How does an antibody grip a surface where hydrophobic side chains sit among charged ones? This site on a bacterial tyrosine-type recombinase/integrase is mostly helical, with leucine, phenylalanine and tyrosine close to arginine, lysine and acidic residues. Covering the nonpolar groups also takes water away from the charges beside them.

Every structure and effect described here comes from computation, and none is measured.

Target sequence: MFDNRKHLTSREVERLLEAIKGSRNAPRDFCLVLLMYRHGLRVSEACRLRLDQVDTKSRQLHVTRLKGGLSTTHPLRGDELRAIQKWLSVRGKLKPESKAFFVSEQKKPLHRSTVNLSRWKSFCPIASAK

Starting antibody Fv: VH: QVQLQESGPGLVKPSETLSLTCTVSGYSSSRYSEWGWIRQPPGKGLEWIGSINHVGIPDYNPSLKTRVTISVDTSKNQFSLKLSSVTAADTAVYYCARTDYPLEPGPGSDYDAFSIWGQGTMVTVSS VL: QSALTQPPSASGSPGQSVTISCTGTSSVPIGYNDVSWYQQHPGKAPKLMIYEVSKRPSGVPDRFSGSKSGNTASLTVSGLQAEDEADYYCSSDDSNYLPVFGGGTKLTVL

This is the structural model for those sequences.
Amino acid sequence: MFDNRKHLTSREVERLLEAIKGSRNAPRDFCLVLLMYRHGLRVSEACRLRLDQVDTKSRQLHVTRLKGGLSTTHPLRGDELRAIQKWLSVRGKLKPESKAFFVSEQKKPLHRSTVNLSRWKSFCPIASAK
Amino acid sequence: QVQLQESGPGLVKPSETLSLTCTVSGYSSSRYSEWGWIRQPPGKGLEWIGSINHVGIPDYNPSLKTRVTISVDTSKNQFSLKLSSVTAADTAVYYCARTDYPLEPGPGSDYDAFSIWGQGTMVTVSS
Amino acid sequence: QSALTQPPSASGSPGQSVTISCTGTSSVPIGYNDVSWYQQHPGKAPKLMIYEVSKRPSGVPDRFSGSKSGNTASLTVSGLQAEDEADYYCSSDDSNYLPVFGGGTKLTVL
Repeated sequence: MFDNRKHLTSREVERLLEAIKGSRNAPRDFCLVLLMYRHGLRVSEACRLRLDQVDTKSRQLHVTRLKGGLSTTHPLRGDELRAIQKWLSVRGKLKPESKAFFVSEQKKPLHRSTVNLSRWKSFCPIASAK
Repeated sequence: QVQLQESGPGLVKPSETLSLTCTVSGYSSSRYSEWGWIRQPPGKGLEWIGSINHVGIPDYNPSLKTRVTISVDTSKNQFSLKLSSVTAADTAVYYCARTDYPLEPGPGSDYDAFSIWGQGTMVTVSS
Repeated sequence: QSALTQPPSASGSPGQSVTISCTGTSSVPIGYNDVSWYQQHPGKAPKLMIYEVSKRPSGVPDRFSGSKSGNTASLTVSGLQAEDEADYYCSSDDSNYLPVFGGGTKLTVL
């Protein structure tokens, strides 16, 4: 039932969302936090999320679990779909060559170390392990 | 328990900016919510104007997008609407509304709809 | 005019059932999207009656039910009562997940 690391609590998510307000990467980071929280994604799973795992037409997220977990399909809620659409609009203007859903300002897959360097990391004591 | 109340001038001159505030009571600013503005011309239907998410990212009705600004002041539990360059066609009752989500994952508790509404305020655009 | 089409009126006698339709368009395709329904009495703010096609918020009686088939959603009000006389609006998302309201249906209880 529980993995070997703690989930984000709702209080931790609230602090992360407060730190994201007005930031340069708010559309990306809001979408990231929301998907991680609602779908129980590890940081590494979120960073490896691909465009083809996010099906906005059928409103589904295809969750690929690492380290022996079962891969599943999760429904996407309306607020998630709006966050996804806003991020995809920003992402599309970057014109990245990567198929990663989340990309850095340098157009490369969002790396776990990049998430660790973001300001919101300091408000989340649960660091997703490797 | 959460209550929304619209406030602002009831009369606005053509070409000026309509400015409204929605005050939220019975609510902690730490709770996740998305906030919307909806209007209804006299005798007509509802029209969504725009919404703002919890982190301050707005979405606007494309037909109004060039004239609309929505902002939030979480320290005052308020969010606002500005609609520039108004005409008589902007005469309507203006409602603020909230989409109420739980942050925690769970079955059957997500209202991806406007679950809480203000009482509305009439704004007339007239010279 | 509205991208969601509702009949302008509907009527029924007390105790009967009435169904109000909401049909999407190419710009608001209901088939993939959730649908909500709002009740509005004269001079009052709308009240959410149905969300996610068929779910009721707490405090909404179970005589209000929703369904969807293809590109058409339906609100059914059974056991019709005098206080059900109101305007009813459907709402769904456009292709960019932005909310759109139907044109409204005036329900008369005879």

Numbering is sequential along each chain. Antibody residues are marked heavy-chain or light-chain, and unmarked residues belong to the target. At the start, CDR-H2 lies over Leu17, Ala26, Pro27 and Phe30, CDR-H3 reaches Val13 and Tyr37, and the light chain meets Arg59, Leu81 and Gln85.

The first design, heavy-chain I57F/D59Y/P105R, is computed to be favorable relative to the start. In CDR-H2, the new phenylalanine touches Ala26, Pro27 and Lys86 as isoleucine did, perhaps covering them more fully. Heavy-chain Tyr59 gives up the aspartate's salt bridge to Lys86 and rests against Arg82, while the arginine in CDR-H3 takes over proline's contact with Tyr37. A nearby contact with Ile20 and a backbone hydrogen bond to Lys86 are lost. No single mutation can take the credit, and all three are carried forward in the best design so far.

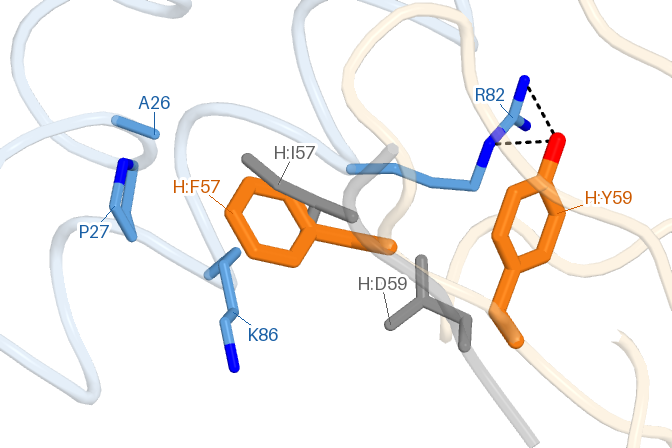
Heavy-chain I57F/D59Y beside target Ala26, Pro27, Arg82 and Lys86, with old side chains gray, new ones orange and target residues blue. Here and below, any dashes link polar atoms that lie close in one sampled model; a bond that most other predictions lack is treated as absent in the text.

Adding heavy-chain E104T/D110Y and light-chain D34Y is computed to be strongly unfavorable. Beforehand, heavy-chain Glu104 only grazes Ser10 and Tyr37, and neither aspartate holds a steady contact. The variant cannot be placed reliably on the target. Removing three negative charges near a site rich in arginine might matter, but the contacts do not explain the result.

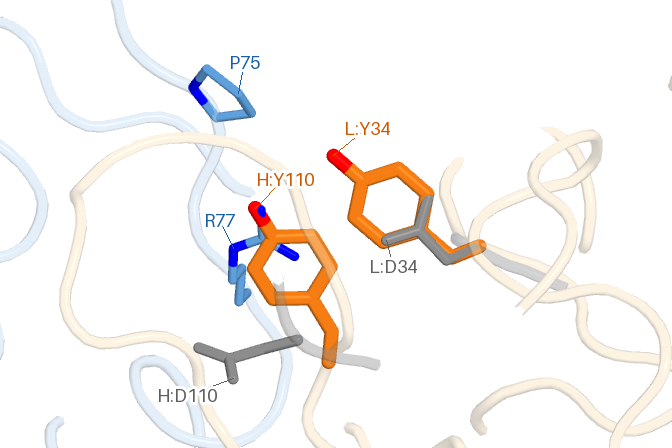
Heavy-chain D110Y and light-chain D34Y overlaid on the earlier pose, near target Pro75 and Arg77.

Heavy-chain V55Q/Y59V/P102D is also computed to be very unfavorable, and is dropped. It makes the valine against Lys21 and Phe30 polar, removes the ring lying on Arg82, and replaces a CDR-H3 proline that has no steady contact. Lost packing or a looser loop could be responsible, though there is no dependable pose to check.

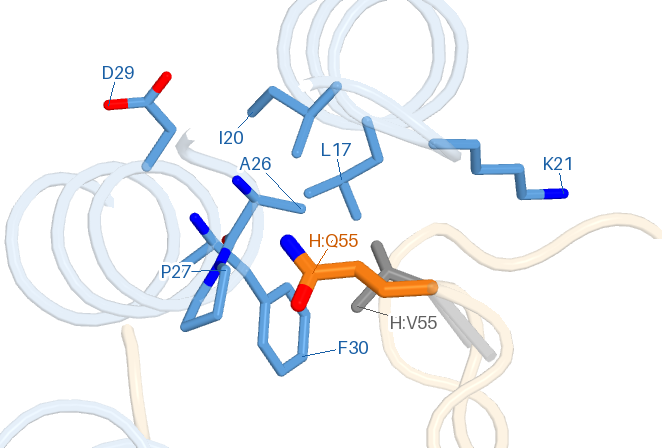
Heavy-chain V55Q on the earlier pose, among target Leu17, Ile20, Lys21, Ala26, Pro27, Asp29 and Phe30.

For heavy-chain S29I/Y101G/S115D, the computed effect is unfavorable. Heavy-chain Tyr101 lies against Asp79 and hydrogen-bonds to Arg82, and glycine does neither. The isoleucine loses serine's faint contact with Glu18 and Lys21. The antibody adopts a different pose, with the new aspartate hydrogen-bonded to His7, and the mutations are not kept.

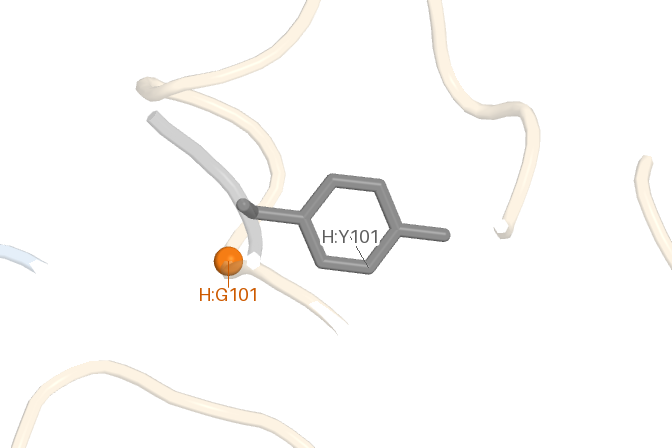
Heavy-chain Y101G, with the old binder superimposed on the new pose.

Heavy-chain E104T/R105K/D110Y is computed to be favorable and becomes the best design so far. The threonine makes a backbone hydrogen bond to Tyr37, which glutamate only brushed. The lysine gives up arginine's contact with Tyr37, and the tyrosine, like the aspartate before it, has no steady partner. Elsewhere, heavy-chain Tyr32 gains Leu34 and heavy-chain Leu103 gains Glu14, so the loops may simply seat better. Two of these mutations appeared earlier with light-chain D34Y, which casts suspicion on that mutation, although heavy-chain R105K also distinguishes the two designs.

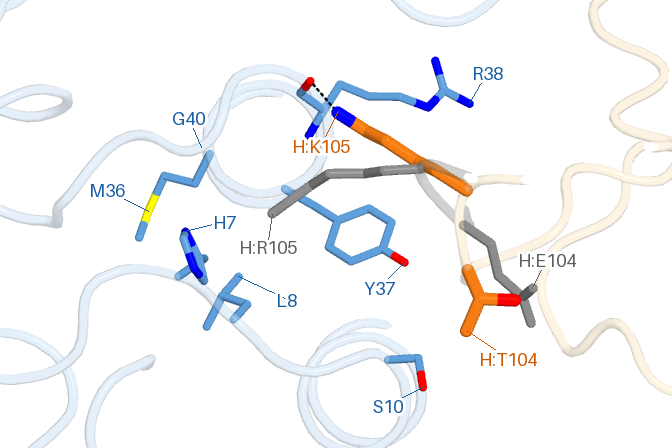
Heavy-chain E104T/R105K near target His7, Leu8, Ser10, Met36, Tyr37, Arg38 and Gly40.

Against this new baseline, heavy-chain E34D/F57G with light-chain D93E is computed to be strongly unfavorable. Heavy-chain Glu34 forms a salt bridge with Arg82 that a shorter aspartate may struggle to make, and glycine removes the ring covering Ala26, Pro27 and Lys86. Light-chain Asp93 only skims Arg59 and Gly78. With no trustworthy pose for the variant, these causes cannot be separated.

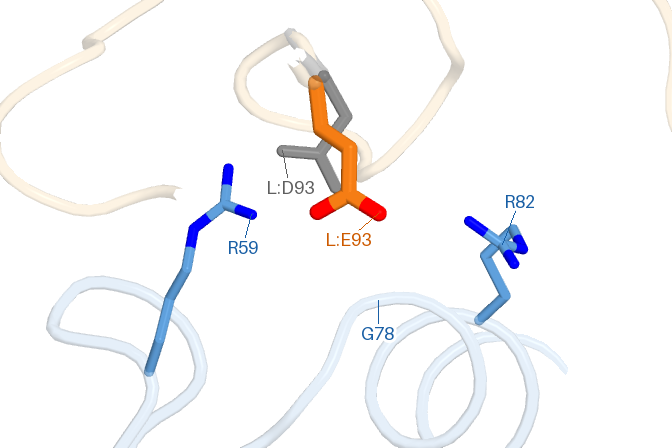
Light-chain D93E placed on the earlier pose, beside target Arg59, Gly78 and Arg82.

Combining heavy-chain E34A/Y111M with light-chain Y97F gives a large unfavorable computed change. Alanine cannot keep the Arg82 salt bridge, and heavy-chain position 111 has no steady contact before or after. Light-chain Tyr97 touches Arg59, Leu81 and Gln85 and hydrogen-bonds to the Thr56 backbone, presumably through the hydroxyl that phenylalanine lacks. In the variant's different pose, that ring sits on Ala26, Phe30 and Lys86 instead.

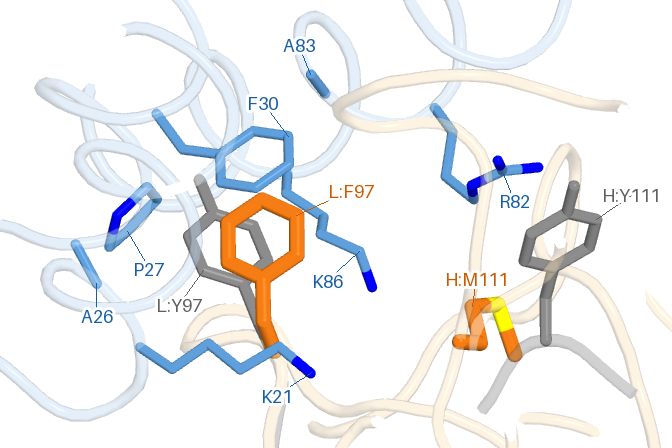
Light-chain Y97F and heavy-chain Y111M, with the old binder on the new pose, near target Ala26, Phe30, Arg82 and Lys86.

Heavy-chain L103F/G106R plus light-chain D93L is computed to be about neutral and is not adopted. The phenylalanine keeps leucine's contacts with Ser10, Val13, Glu14 and Tyr37 and adds Leu17, but loses the backbone hydrogen bond to Tyr37. The arginine, like glycine, finds no steady partner, and light-chain position 93 stays peripheral. The patch around Val13 seems to have room for a larger hydrophobic group.

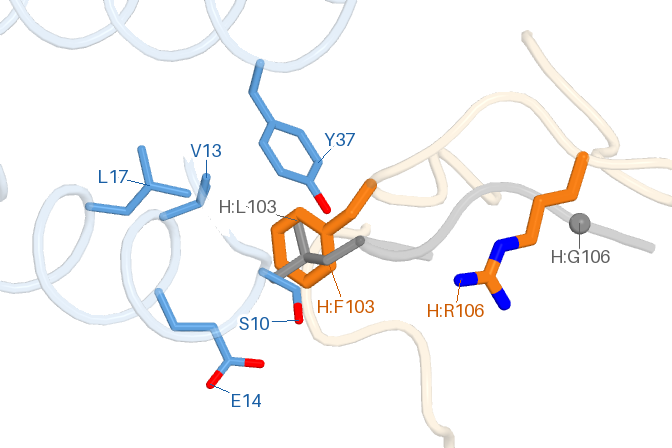
Heavy-chain L103F/G106R with target Ser10, Val13, Glu14, Leu17 and Tyr37.

With heavy-chain N53T/F57Y/D112S, the computed outcome is sharply unfavorable. The tyrosine touches the same three residues as phenylalanine. The other mutations lose only glancing contacts, the asparagine's with Phe30 and the aspartate's with Gly78, Asp79 and Arg82. A poorly accommodated hydroxyl or the lost charge might contribute, but the contacts do not account for so large a drop.

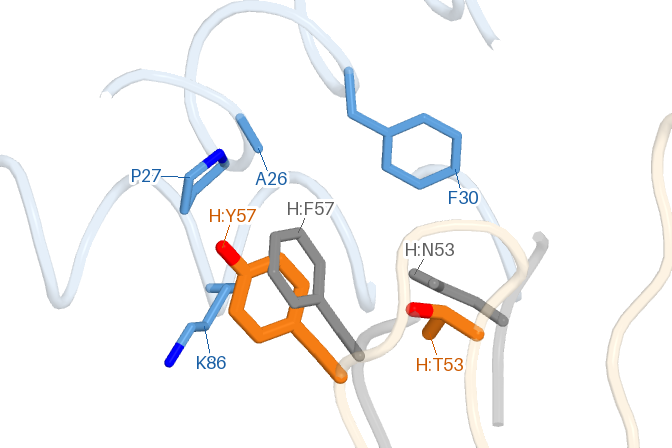
Heavy-chain N53T/F57Y beside target Ala26, Pro27, Phe30 and Lys86.

Heavy-chain F57W/Y59L/Y101F makes little computed difference, so the best design so far stands. Tryptophan keeps Ala26 and Lys86 and trades Pro27 for Phe30. Leucine still lies on Arg82, without the hydrogen bond that heavy-chain Tyr59 now makes there. Phenylalanine stays on Asp79, adding Gly78 and a backbone hydrogen bond to Arg38. Heavy-chain Tyr32 meanwhile leaves Phe30 and Leu34 for Glu14, so gains and losses may cancel.

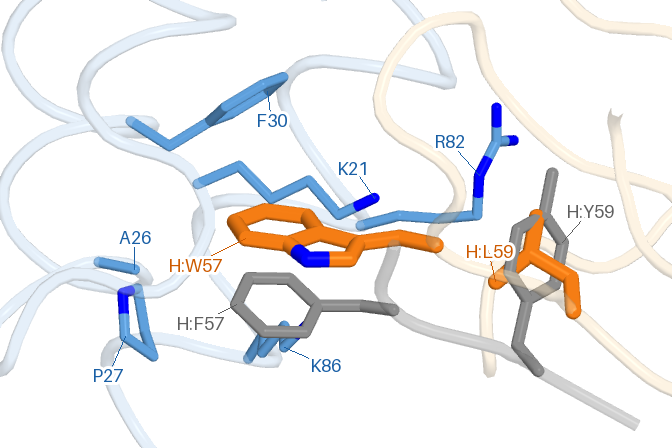
Heavy-chain F57W/Y59L with target Lys21, Ala26, Pro27, Phe30, Arg82 and Lys86.

Heavy-chain R31K/E34H with light-chain Y97F is computed to be highly unfavorable, and no reliable pose emerges. The mutations alter an arginine resting on Glu14, remove the acid paired with Arg82, and delete the hydroxyl near Thr56. Both designs containing light-chain Y97F also replace heavy-chain Glu34, so the hydroxyl's own value remains uncertain.

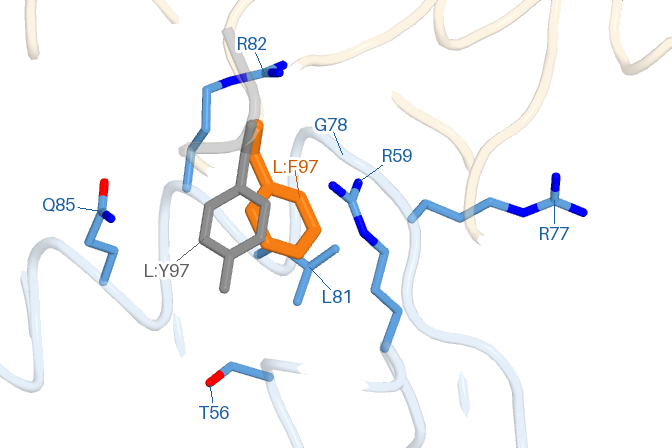
Light-chain Y97F on the earlier pose, near target Thr56, Arg59, Leu81, Arg82 and Gln85.

The design with heavy-chain E34R/V55D and light-chain Y32Q is likewise computed to be strongly unfavorable. In the old pose, it would set a positive charge against Arg82 and a carboxylate where valine meets Ile20, Lys21 and Phe30. Perhaps for that reason, the antibody docks differently, pairing its new arginine with Glu18 and its aspartate with Arg11 and Arg15. The glutamine touches Gln85, whereas tyrosine grazed Ser58 and Arg59. New salt bridges alone do not imply a better design.

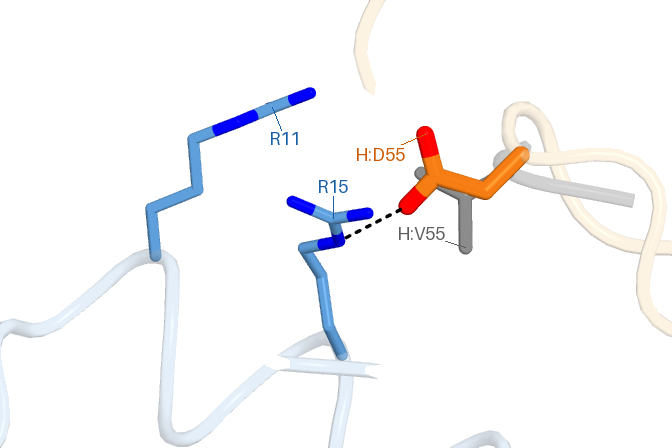
Heavy-chain V55D near target Arg11 and Arg15, with the old binder overlaid on the new pose.

For heavy-chain L103N/T104I with light-chain N96Q, the computed result is very unfavorable. Asparagine is close to leucine in size but polar, and it loses the packing on Ser10, Val13 and Glu14. As the pose shifts, both CDR-H3 positions lose their backbone hydrogen bonds to Tyr37, while the glutamine turns a faint contact with Gln85 into a hydrogen bond. Given the neutral design with phenylalanine, heavy-chain position 103 probably needs nonpolar bulk.

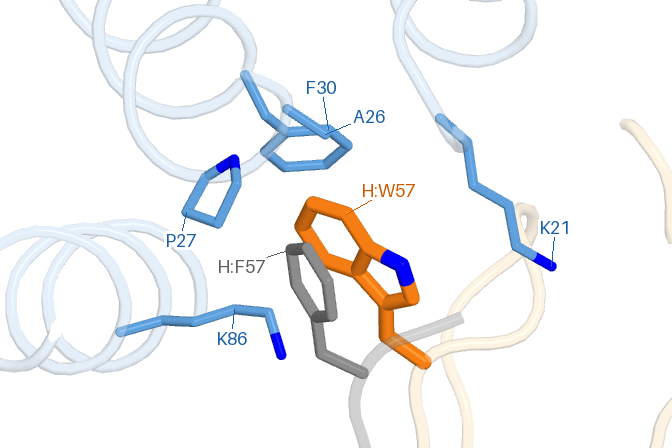
Heavy-chain F57W beside target Lys21, Ala26, Pro27, Phe30 and Lys86.

Heavy-chain F57W/Y101H with light-chain S95Y, which is tried just before the asparagine design above and from the same baseline, is computed to be roughly neutral and is not kept. Tryptophan again covers Ala26, Phe30 and Lys86, histidine preserves the contact with Asp79, and the light-chain tyrosine loses serine's slight touch on Arg59. Heavy-chain position 101 appears to accept several kinds of ring.

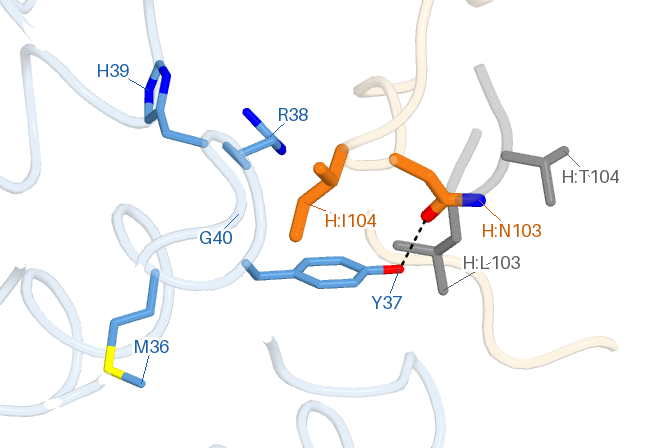
Heavy-chain L103N/T104I near target Met36, Tyr37, Arg38, His39 and Gly40, with the old binder on the new pose.

Heavy-chain Y111S with light-chain D34Y/N96T is computed to be strongly unfavorable. In the best design so far, light-chain Asp34 forms a salt bridge with Arg77, light-chain Asn96 brushes Gln85, and heavy-chain Tyr111 has no steady contact. None of the replacements holds a contact, and the pose shifts, losing heavy-chain packing on Ser10, Leu34 and Lys86. The missing acid is again a plausible cause, though heavy-chain Tyr111 could also support its loop.

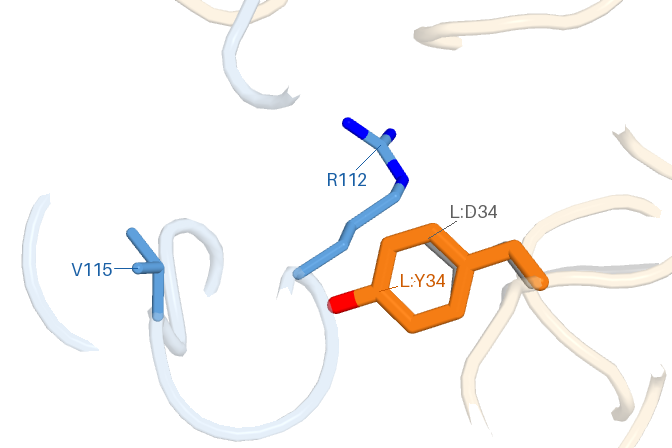
Light-chain D34Y near target Arg112 and Val115, with the old binder superimposed on the new pose.

The best design overall is the fifth, which carries heavy-chain I57F/D59Y/E104T/P105K/D110Y relative to the start. It is computed to be far more favorable than the starting antibody, with a confidently predicted interface.

Its sequence: VH: QVQLQESGPGLVKPSETLSLTCTVSGYSSSRYSEWGWIRQPPGKGLEWIGSINHVGFPYYNPSLKTRVTISVDTSKNQFSLKLSSVTAADTAVYYCARTDYPLTKGPGSYYDAFSIWGQGTMVTVSS VL: QSALTQPPSASGSPGQSVTISCTGTSSVPIGYNDVSWYQQHPGKAPKLMIYEVSKRPSGVPDRFSGSKSGNTASLTVSGLQAEDEADYYCSSDDSNYLPVFGGGTKLTVL

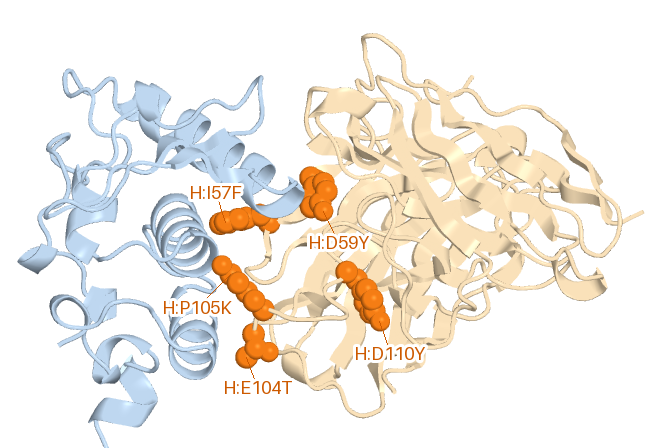
The whole final complex, with the target pale blue, the binder pale orange and side chains that differ from the start as orange spheres.

The predictions favor nonpolar packing on the helices, supported by acids facing the target's arginines, although each assignment is inferred from mutations made in groups. On the heavy chain, that means valine at 55 against Ile20 and Phe30, phenylalanine or tryptophan at 57 over Ala26, tyrosine or leucine at 59 along Arg82, a ring at 101 on Asp79, and leucine or phenylalanine at 103 by Val13. Heavy-chain Tyr32 on Phe30, heavy-chain Thr104 with its backbone bond to Tyr37, and light-chain Tyr97 on Leu81 extend the modelled interface. The favored charge pairs are heavy-chain Glu34 with Arg82, and light-chain Asp34 and Glu52 with Arg77. The predictions argue against replacing the acid at position 34 of either antibody chain, putting polar groups at heavy-chain 55 or 103, or cutting the contacting rings back to glycine.